# Tuning a nanobody against ParE

Our target is the plasmid stabilization system protein ParE, from Hyphomicrobiales.

Target sequence: MTKFTPTAAAFIRKERSYLIGNSRAAARRFVEDIGSVVRMLNEYPQAGAELDLLKGTPLQGVRRWVKGNYTFDYELDAEGEAVVILVRHHAQDDPFLTYEPDDNEDCDP

Starting nanobody: QVQLQESGGGVVGPGGSLRLACAFSGRTFSIYIVAWFRQTPGEERDFVAAIILAEGRTSYGDFVEGRFTITRDNAKNTVNLQMNFLKPEDTADYYCAAVTADSRSGDAGYWGQGTQVTVSS

Co-folded model of the target and the binder:
Amino acid sequence: MTKFTPTAAAFIRKERSYLIGNSRAAARRFVEDIGSVVRMLNEYPQAGAELDLLKGTPLQGVRRWVKGNYTFDYELDAEGEAVVILVRHHAQDDPFLTYEPDDNEDCDP
Amino acid sequence: QVQLQESGGGVVGPGGSLRLACAFSGRTFSIYIVAWFRQTPGEERDFVAAIILAEGRTSYGDFVEGRFTITRDNAKNTVNLQMNFLKPEDTADYYCAAVTADSRSGDAGYWGQGTQVTVSS
């Protein structure tokens, strides 16, 4: 059974909440796409492409699957099952798409 | 569509420090892993360090031995490599590279042109 790390799960929750605020139909499609990826990875955990840049590095063995505008990077656990470690949106303009929970608060520098 | 530009290379004595920067431009919205590699003439490139931008998770090559630190700088749109306690064997061309979250399958890596680091007395 495909698993999600806390970081990957947090992205999915945040993205769904964003989409709900803009279009409930888009949010529903997003949830359906997540389900499709889970079903695919349950059956074919080795189907994702290994990242050539990471070959021979400590990050070797990370695989990528693309669904819609989202990229799912995952590893295989000791049982050969997928563990999704990162989910990203392709079309965002911010190269450092790390969203801290307090970005909207008025905090001192 | 993504362009990377390294800076901060130069000449330094043994035990010295340098700070390299990898600046991103162009269609940068899909970058999520940045890595540093180094290469000496006639040899294959060596992995130096990597950072997964969203998580901040870092990895280092074994030869680094705690001497280098990779960090991100959101304000400058850069990923930096702080190199301390430099040795003559650290002399090399240093390259940054980026992995993007492209809509297509596979790895869509981008490379900078490199910056020379020379450690000599």

Every structure and every effect on binding here is computed rather than measured.

## CDR3 and the target's Ala49 to Leu53 stretch, with a visit to CDR1 and CDR2

Let's begin with G106A, numbering residues sequentially along each chain. The binder's Gly106 sits in CDR3, where it only grazes the target's Ala49 and Arg64. What happens to predicted binding is that it goes up.

The alanine rests against the target's Ala49 and Leu51 and makes a backbone-to-backbone hydrogen bond with Asp52. Next door, the binder's Ser105 gains a backbone hydrogen bond to the target's Arg64. Alanine is less flexible than glycine, so it probably steadies the loop while adding a little packing. This becomes our parent sequence, the one we build on until another beats it.

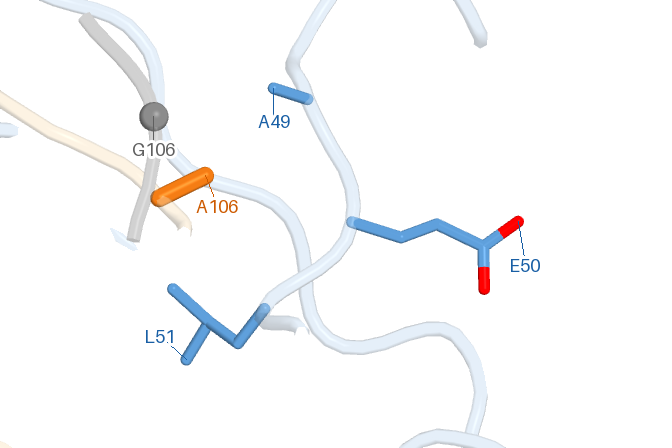
G106A, with the old residue in gray, the new one in orange, and the target's Ala49, Glu50 and Leu51 in blue. These views use one predicted model apiece and draw its polar contacts as dashes; the description keeps to bonds found in a majority of the models.

The next candidate pairs Y32F in CDR1 with L53S in CDR2. The binder's Tyr32 lies against the target's Asp73 and Leu86, while the binder's Leu53 has no consistent partner. This variant is predicted to engage the target more strongly than the parent sequence does.

Phe32 keeps those neighbors and also reaches the target's Leu51, Val62 and Ile85. Ser53 makes no lasting contact, but the adjacent Ala54 now meets the target's Thr7. A ring without a hydroxyl plausibly suits this largely hydrophobic patch, although we can't divide the credit between the mutations. Both go forward.

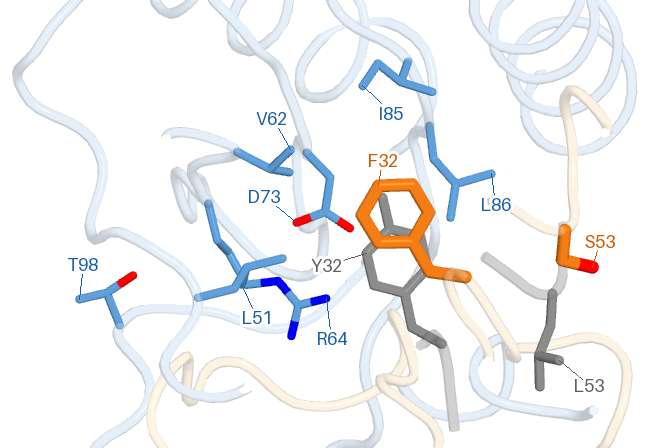
Y32F and L53S, with target residues including Leu51, Val62, Asp73, Ile85 and Leu86.

Back in CDR3, take G109Y, at a glycine that has no stable contact with ParE. With this mutation, modelled binding comes out stronger than for the parent sequence.

The tyrosine lies against the target's Leu53, a helix residue that the binder's Phe37, Ala97, Val99 and Trp111 already touch in the starting design. The ring probably helps bury that leucine more completely. We keep Tyr109.

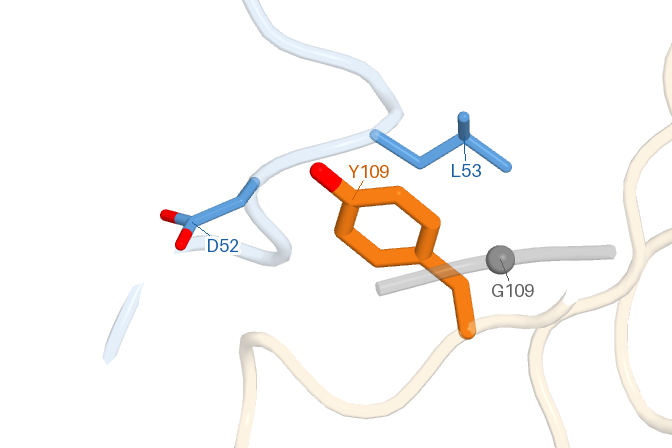
G109Y beside the target's Asp52 and Leu53.

## The binder's loops along the target's strands

Now consider F29Y in CDR1, where Phe29 just brushes the target's Arg88. If we introduce it, binding is expected to stay about the same.

Tyr29 does settle more fully against that arginine, but the extra contact apparently adds little. The parent sequence keeps its phenylalanine.

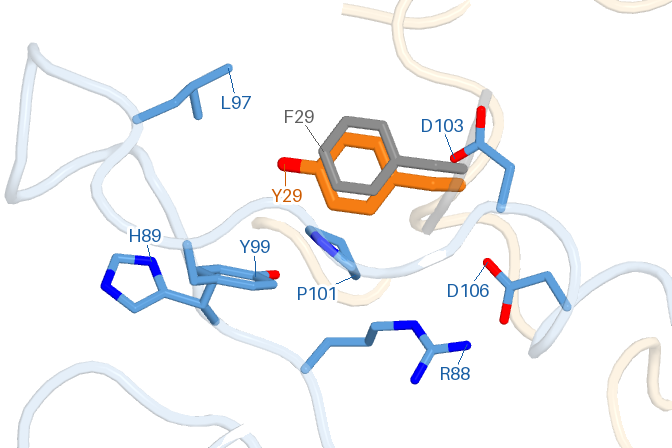
F29Y, with target residues including Arg88, His89 and Leu97.

Suppose we combine F29Y with E55Y in CDR2. Phe29 has its light touch on the target's Arg88, and the binder's Glu55 leans on the target's Ile85. The short version of the prediction: likely much worse binding.

Tyr55 contacts the target's Thr5 and Ile85 and hydrogen-bonds to Glu75, while Tyr29 only skims the target's Ala91. Since F29Y alone is neutral, suspicion falls on E55Y or the combination, but these reasonable-looking contacts don't explain the loss. We keep neither mutation.

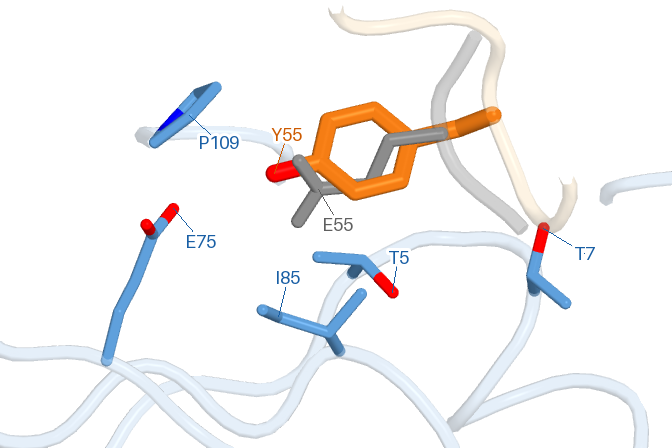
E55Y, with the old binder laid onto the new pose, near the target's Thr5, Thr7, Glu75 and Ile85.

Next come A101L and S105Q together in CDR3. Ala101 has a backbone hydrogen bond to the target's Thr71 and nestles against Leu86 and Arg88; Ser105 has its backbone bond to the target's Arg64. What happens to computed binding is that it drops sharply.

The model finds no reliable placement for this binder, so we have no new contacts to read. Leucine may be too large for the space alanine occupies, but neither mutation is tested alone. The parent sequence stands.

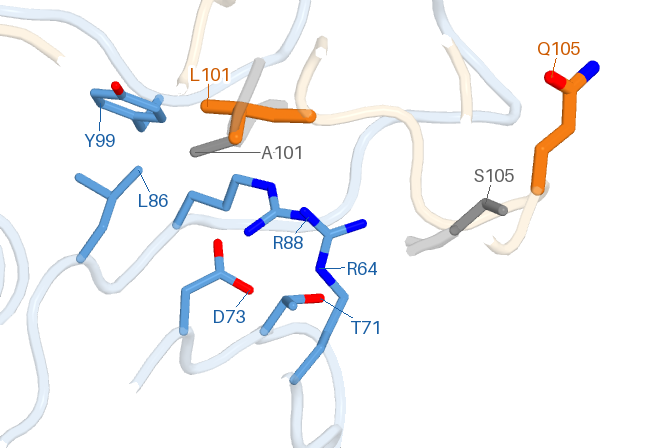
A101L and S105Q, with target residues including Arg64, Thr71, Leu86 and Arg88.

Here is another pair, R57H in CDR2 and Y109F in CDR3. The binder's Arg57 forms a salt bridge with the target's Glu75, and Tyr109 covers the target's Leu53. This variant is predicted to engage ParE less strongly than the parent sequence does.

Phe109 still covers the leucine, but His57 loses the salt bridge and merely grazes the target's Leu59. Elsewhere, the binder's Ala106 lets go of the target's Ala49, while Phe29 and Ile52 gain contacts with the target's Arg88 and Ile85, respectively. The missing charge pair is the likeliest cause, though this candidate can't isolate it. We set both mutations aside.

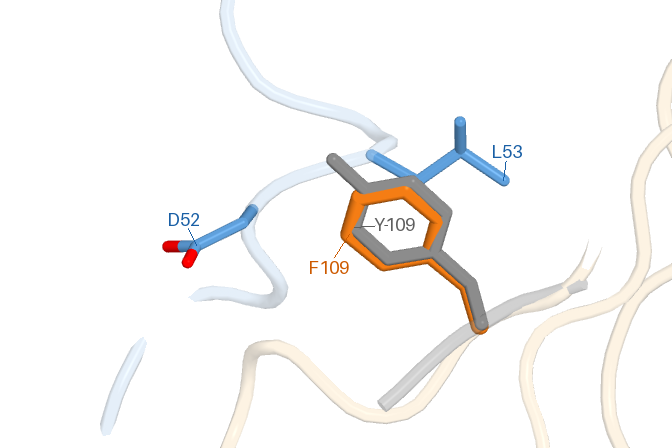
Y109F, with the old binder laid onto the new pose, beside the target's Asp52 and Leu53.

## CDR1 and the CDR3 backbone near the target's Arg64

What about G26I? This CDR1 glycine has no regular partner on the target. With isoleucine there, predicted binding comes out about equal to that of the parent sequence.

Ile26 finds no partner either, and a hydrophobic side chain presumably earns nothing without a surface to bury against. Gly26 stays.

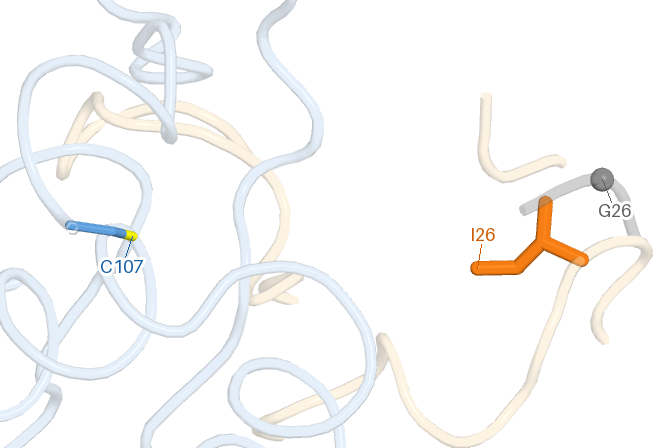
G26I, shown with the target's Cys107.

Now try S105R, at the CDR3 serine with the backbone hydrogen bond to the target's Arg64. If this mutation goes into the binder, modelled binding stays roughly where it is.

The binder shifts on the target, yet Arg105 retains the bond. A backbone interaction can survive a very different side chain, which may be why arginine is tolerated. We stay with serine.

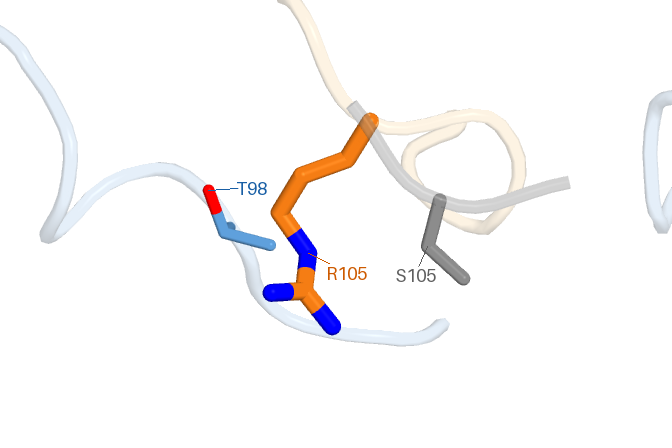
S105R, shown with the target's Thr98.

We return to CDR1 with F29S, replacing the ring that lightly touches the target's Arg88. The short version from the model: likely no change.

Ser29 brushes the same arginine. With serine and tyrosine each doing as well as phenylalanine, the ring seems to contribute little here. The parent sequence is unchanged.

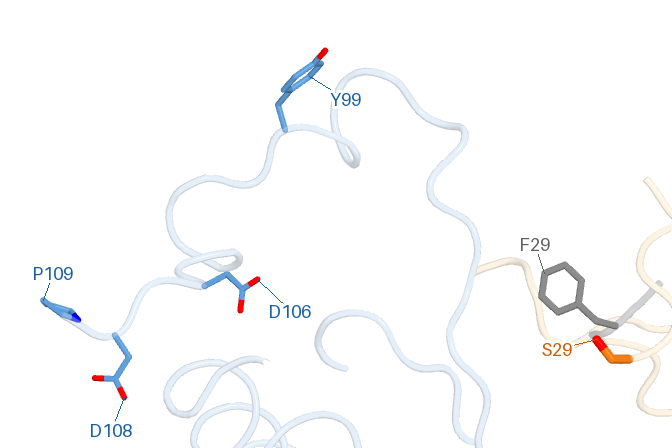
F29S, with the target's Tyr99, Asp106, Asp108 and Pro109.

Then there is S103R, at another CDR3 serine with a backbone hydrogen bond to the target's Arg64. What happens to predicted binding is that it stays put.

Arg103 preserves the bond and reaches the target's Asp93. As the binder repositions, its Phe29 gains a backbone hydrogen bond to the target's Arg88, and its Ile33 meets the target's Leu59. Notice that added contacts need not mean a better design; the rearrangement may have offsetting costs. We don't carry this forward.

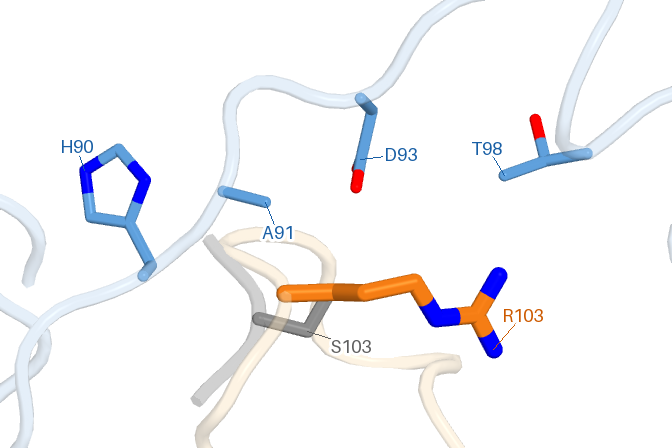
S103R, with the old binder laid onto the new pose, near the target's His90, Ala91 and Asp93.

## The surface around the target's Ile85

Our next mutation is I52T in CDR2. The binder's Ile52 makes only glancing contact with the target's Leu59 and Ile85. The threonine variant is predicted to engage the target far less strongly than the parent sequence does.

No trustworthy bound arrangement emerges, and such light contacts hardly explain so large a loss. Perhaps isoleucine supports the shape of CDR2 in a way the smaller, more polar threonine cannot. We keep Ile52.

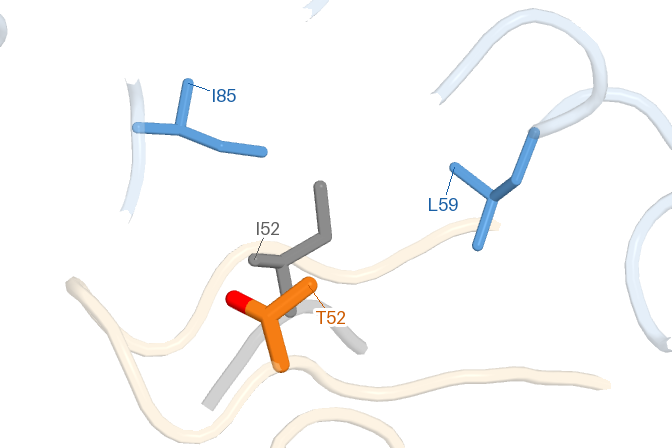
I52T beside the target's Leu59 and Ile85.

Now take F32L in CDR1, where Phe32 sits among the target's Leu51, Val62, Asp73, Ile85 and Leu86. With leucine, computed binding comes out much weaker than for the parent sequence.

Of those target residues, Leu32 reaches only Leu86. Being hydrophobic is evidently not enough: the patch seems to need the breadth of a phenyl ring to span it. Phe32 remains.

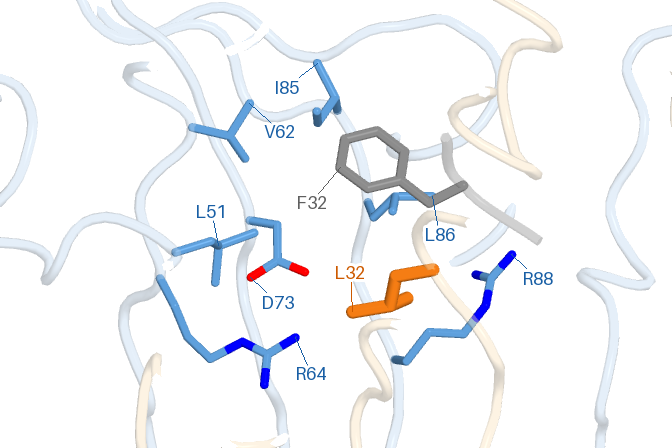
F32L, with target residues including Leu51, Val62, Asp73, Ile85 and Leu86.

## Polar contacts at the target's Asp52, Arg64 and Glu75

Let's revisit the binder's Ser105, with its backbone bond to the target's Arg64, this time as S105I. If we introduce isoleucine, binding is expected to weaken.

That bond survives, and the binder's Ile33 gains contact with the target's Leu59, but Ala106 loses its backbone hydrogen bond to the target's Asp52. Unlike serine or arginine, isoleucine branches right beside the backbone, so it may distort this part of the loop. We leave it behind.

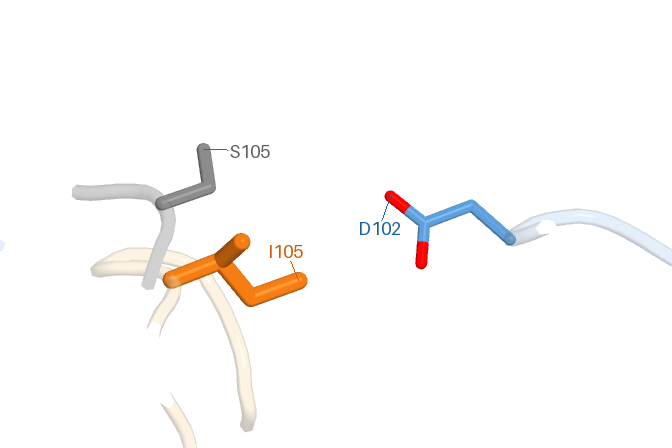
S105I, shown with the target's Asp102.

Another CDR3 candidate joins S105P with D107M. Ser105 bonds to the target's Arg64 as before, and the binder's Asp107 rests against the target's Asp52, placing like charges close together. The short version, as computed: likely far worse binding.

Neither new residue holds a contact with ParE, and the loop rearranges. The binder's Ser103 loses its bond to Arg64, and Arg104 leaves the target's Val66 and His90. New contacts, including a backbone bond from the binder's Asp102 to that same Arg64, don't compensate. Proline restricts the backbone and lacks an amide hydrogen, making it a plausible culprit, but we can't tell what removing the charge would do alone. Neither mutation is kept.

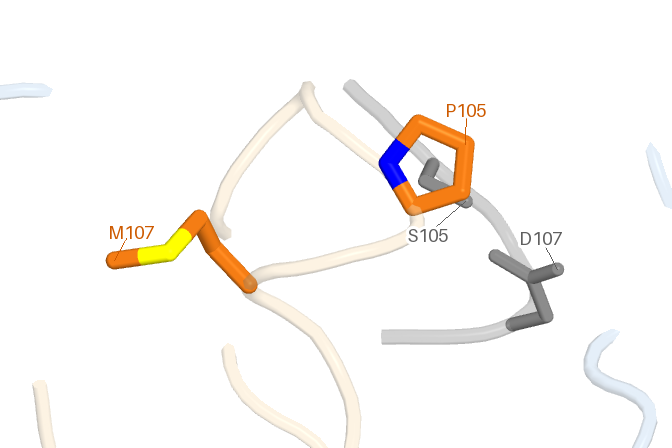
S105P and D107M, with the old binder laid onto the new pose and no target residue near enough to draw.

Now we have R57H by itself, at the CDR2 arginine that pairs with the target's Glu75. What happens to modelled binding is that it falls a long way.

His57 has no persistent contact, although the binder's Ile52 settles onto the target's Ile85. Histidine is shorter and mostly uncharged, so this supports the salt bridge being important. The contacts don't tell us why the loss is milder alongside Y109F. Arg57 stays.

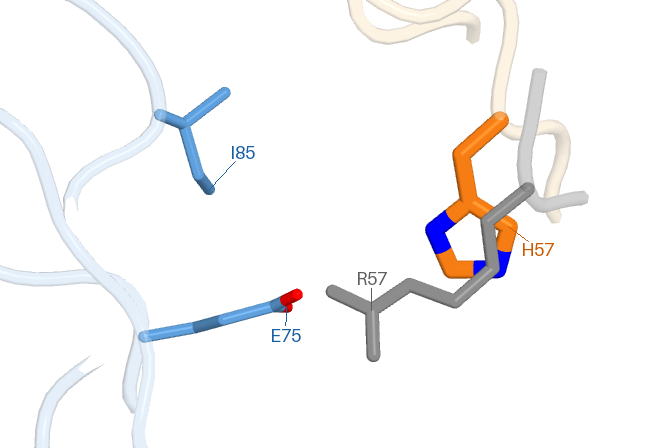
R57H, with the target's Glu75 and Ile85.

Consider A106G together with Y109K. The binder's Ala106 touches the target's Ala49 and Leu51 and bonds to the backbone of Asp52, while Tyr109 lies on the target's Leu53. This variant is predicted to hold the target much less strongly than the parent sequence does.

Gly106 only skims that stretch, Lys109 finds no stable partner, and the binder's Ser105 loses its bond to the target's Arg64. The binder's Ala108 picks up contact with the target's Leu53, apparently a poor substitute. We have probably undone both earlier CDR3 gains, in unknown proportions, so the parent sequence stands.

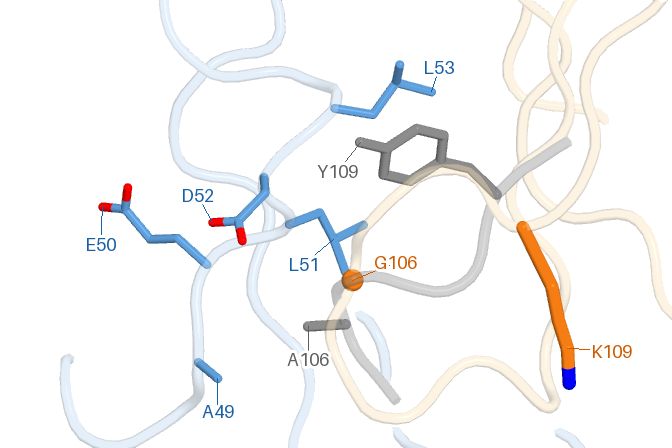
A106G and Y109K along the target's Ala49 to Leu53 stretch.

## CDR2 and CDR1 revisited

Next is S53M in CDR2, where the binder's Ser53 has no lasting contact with ParE. With methionine, predicted binding comes out stronger than for the parent sequence.

Met53 has no lasting contact either. The differences appear in CDR1, where Phe29 now presses against the target's Arg88 and makes a backbone hydrogen bond to it, and Ile33 meets the target's Leu59. Methionine may act indirectly, by adjusting how the loops sit. Still, similar contacts appear with S103R without a benefit, so that explanation is incomplete. Met53 joins the parent sequence.

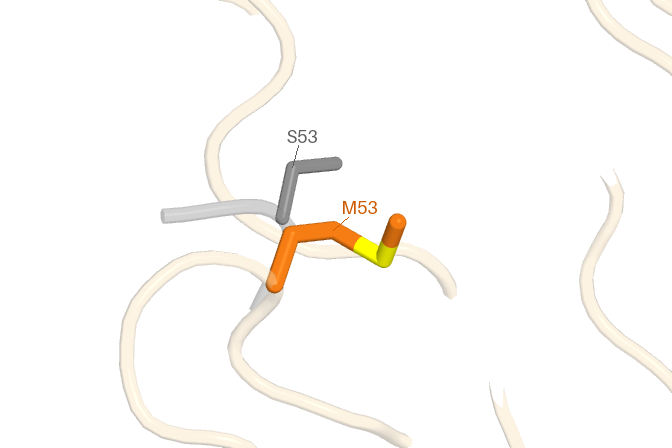
S53M, with no target residue near enough to draw.

On that background, we try F29M. The binder's Phe29 now touches the target's Phe11 and Arg88, with a backbone hydrogen bond to the latter. If methionine is introduced, binding is expected to stay about the same.

Met29 keeps the hydrogen bond and gives up the packing, again suggesting that this side chain matters little. We retain Phe29.

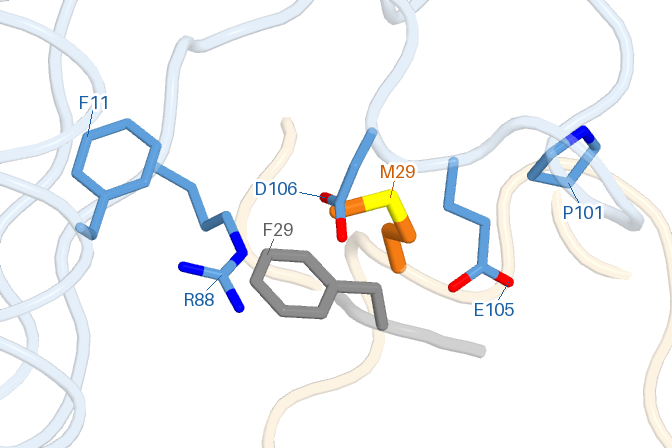
F29M, with target residues including Phe11 and Arg88.

## The whole interface

Our best design carries Y32F, L53M, G106A and G109Y relative to the start. It is predicted to bind far better than the starting nanobody, and its interface is modelled with confidence.

Final sequence: QVQLQESGGGVVGPGGSLRLACAFSGRTFSIFIVAWFRQTPGEERDFVAAIIMAEGRTSYGDFVEGRFTITRDNAKNTVNLQMNFLKPEDTADYYCAAVTADSRSADAYYWGQGTQVTVSS

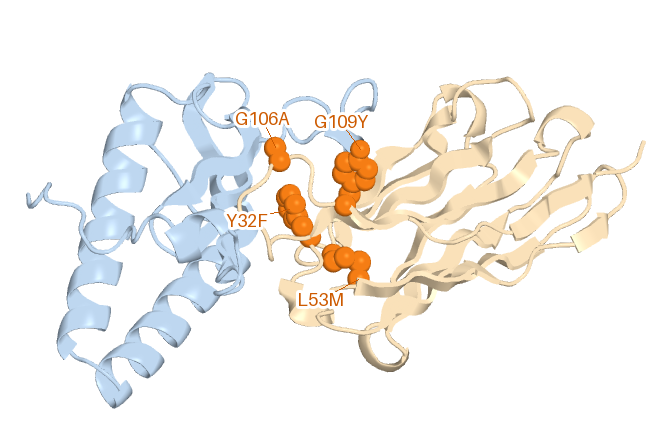
The final complex, with ParE in pale blue, the binder in pale orange, and side chains that differ from the start as orange spheres.

So what does ParE want from a binder? The predictions favor well-fitted hydrophobic contacts. At binder position 32, that means phenylalanine, spanning the target's Leu51, Val62, Ile85 and Leu86. Around the target's Leu53, it means an aromatic residue at 109, with tyrosine the best supported, joining the binder's Phe37, Ala97, Val99 and Trp111.

They also favor arginine at binder position 57, opposite the target's Glu75, and a CDR3 that keeps its backbone hydrogen bonds to the target's Asp52, Arg64 and Thr71. In that loop, alanine suits 106, serine or arginine suits 105, and alanine is the cautious choice at 101. In CDR2, they prefer isoleucine at 52 and methionine over serine at 53, perhaps for indirect reasons. Binder positions 26, 29 and 103 tolerate the single mutations tried without gaining from them.

As for what to avoid in the binder, the predictions argue against leucine at 32, threonine at 52, histidine at 57, isoleucine at 105 and glycine at 106. Tyrosine at 55, leucine at 101, proline at 105 and lysine at 109 are suspect too, though that evidence comes only from paired mutations.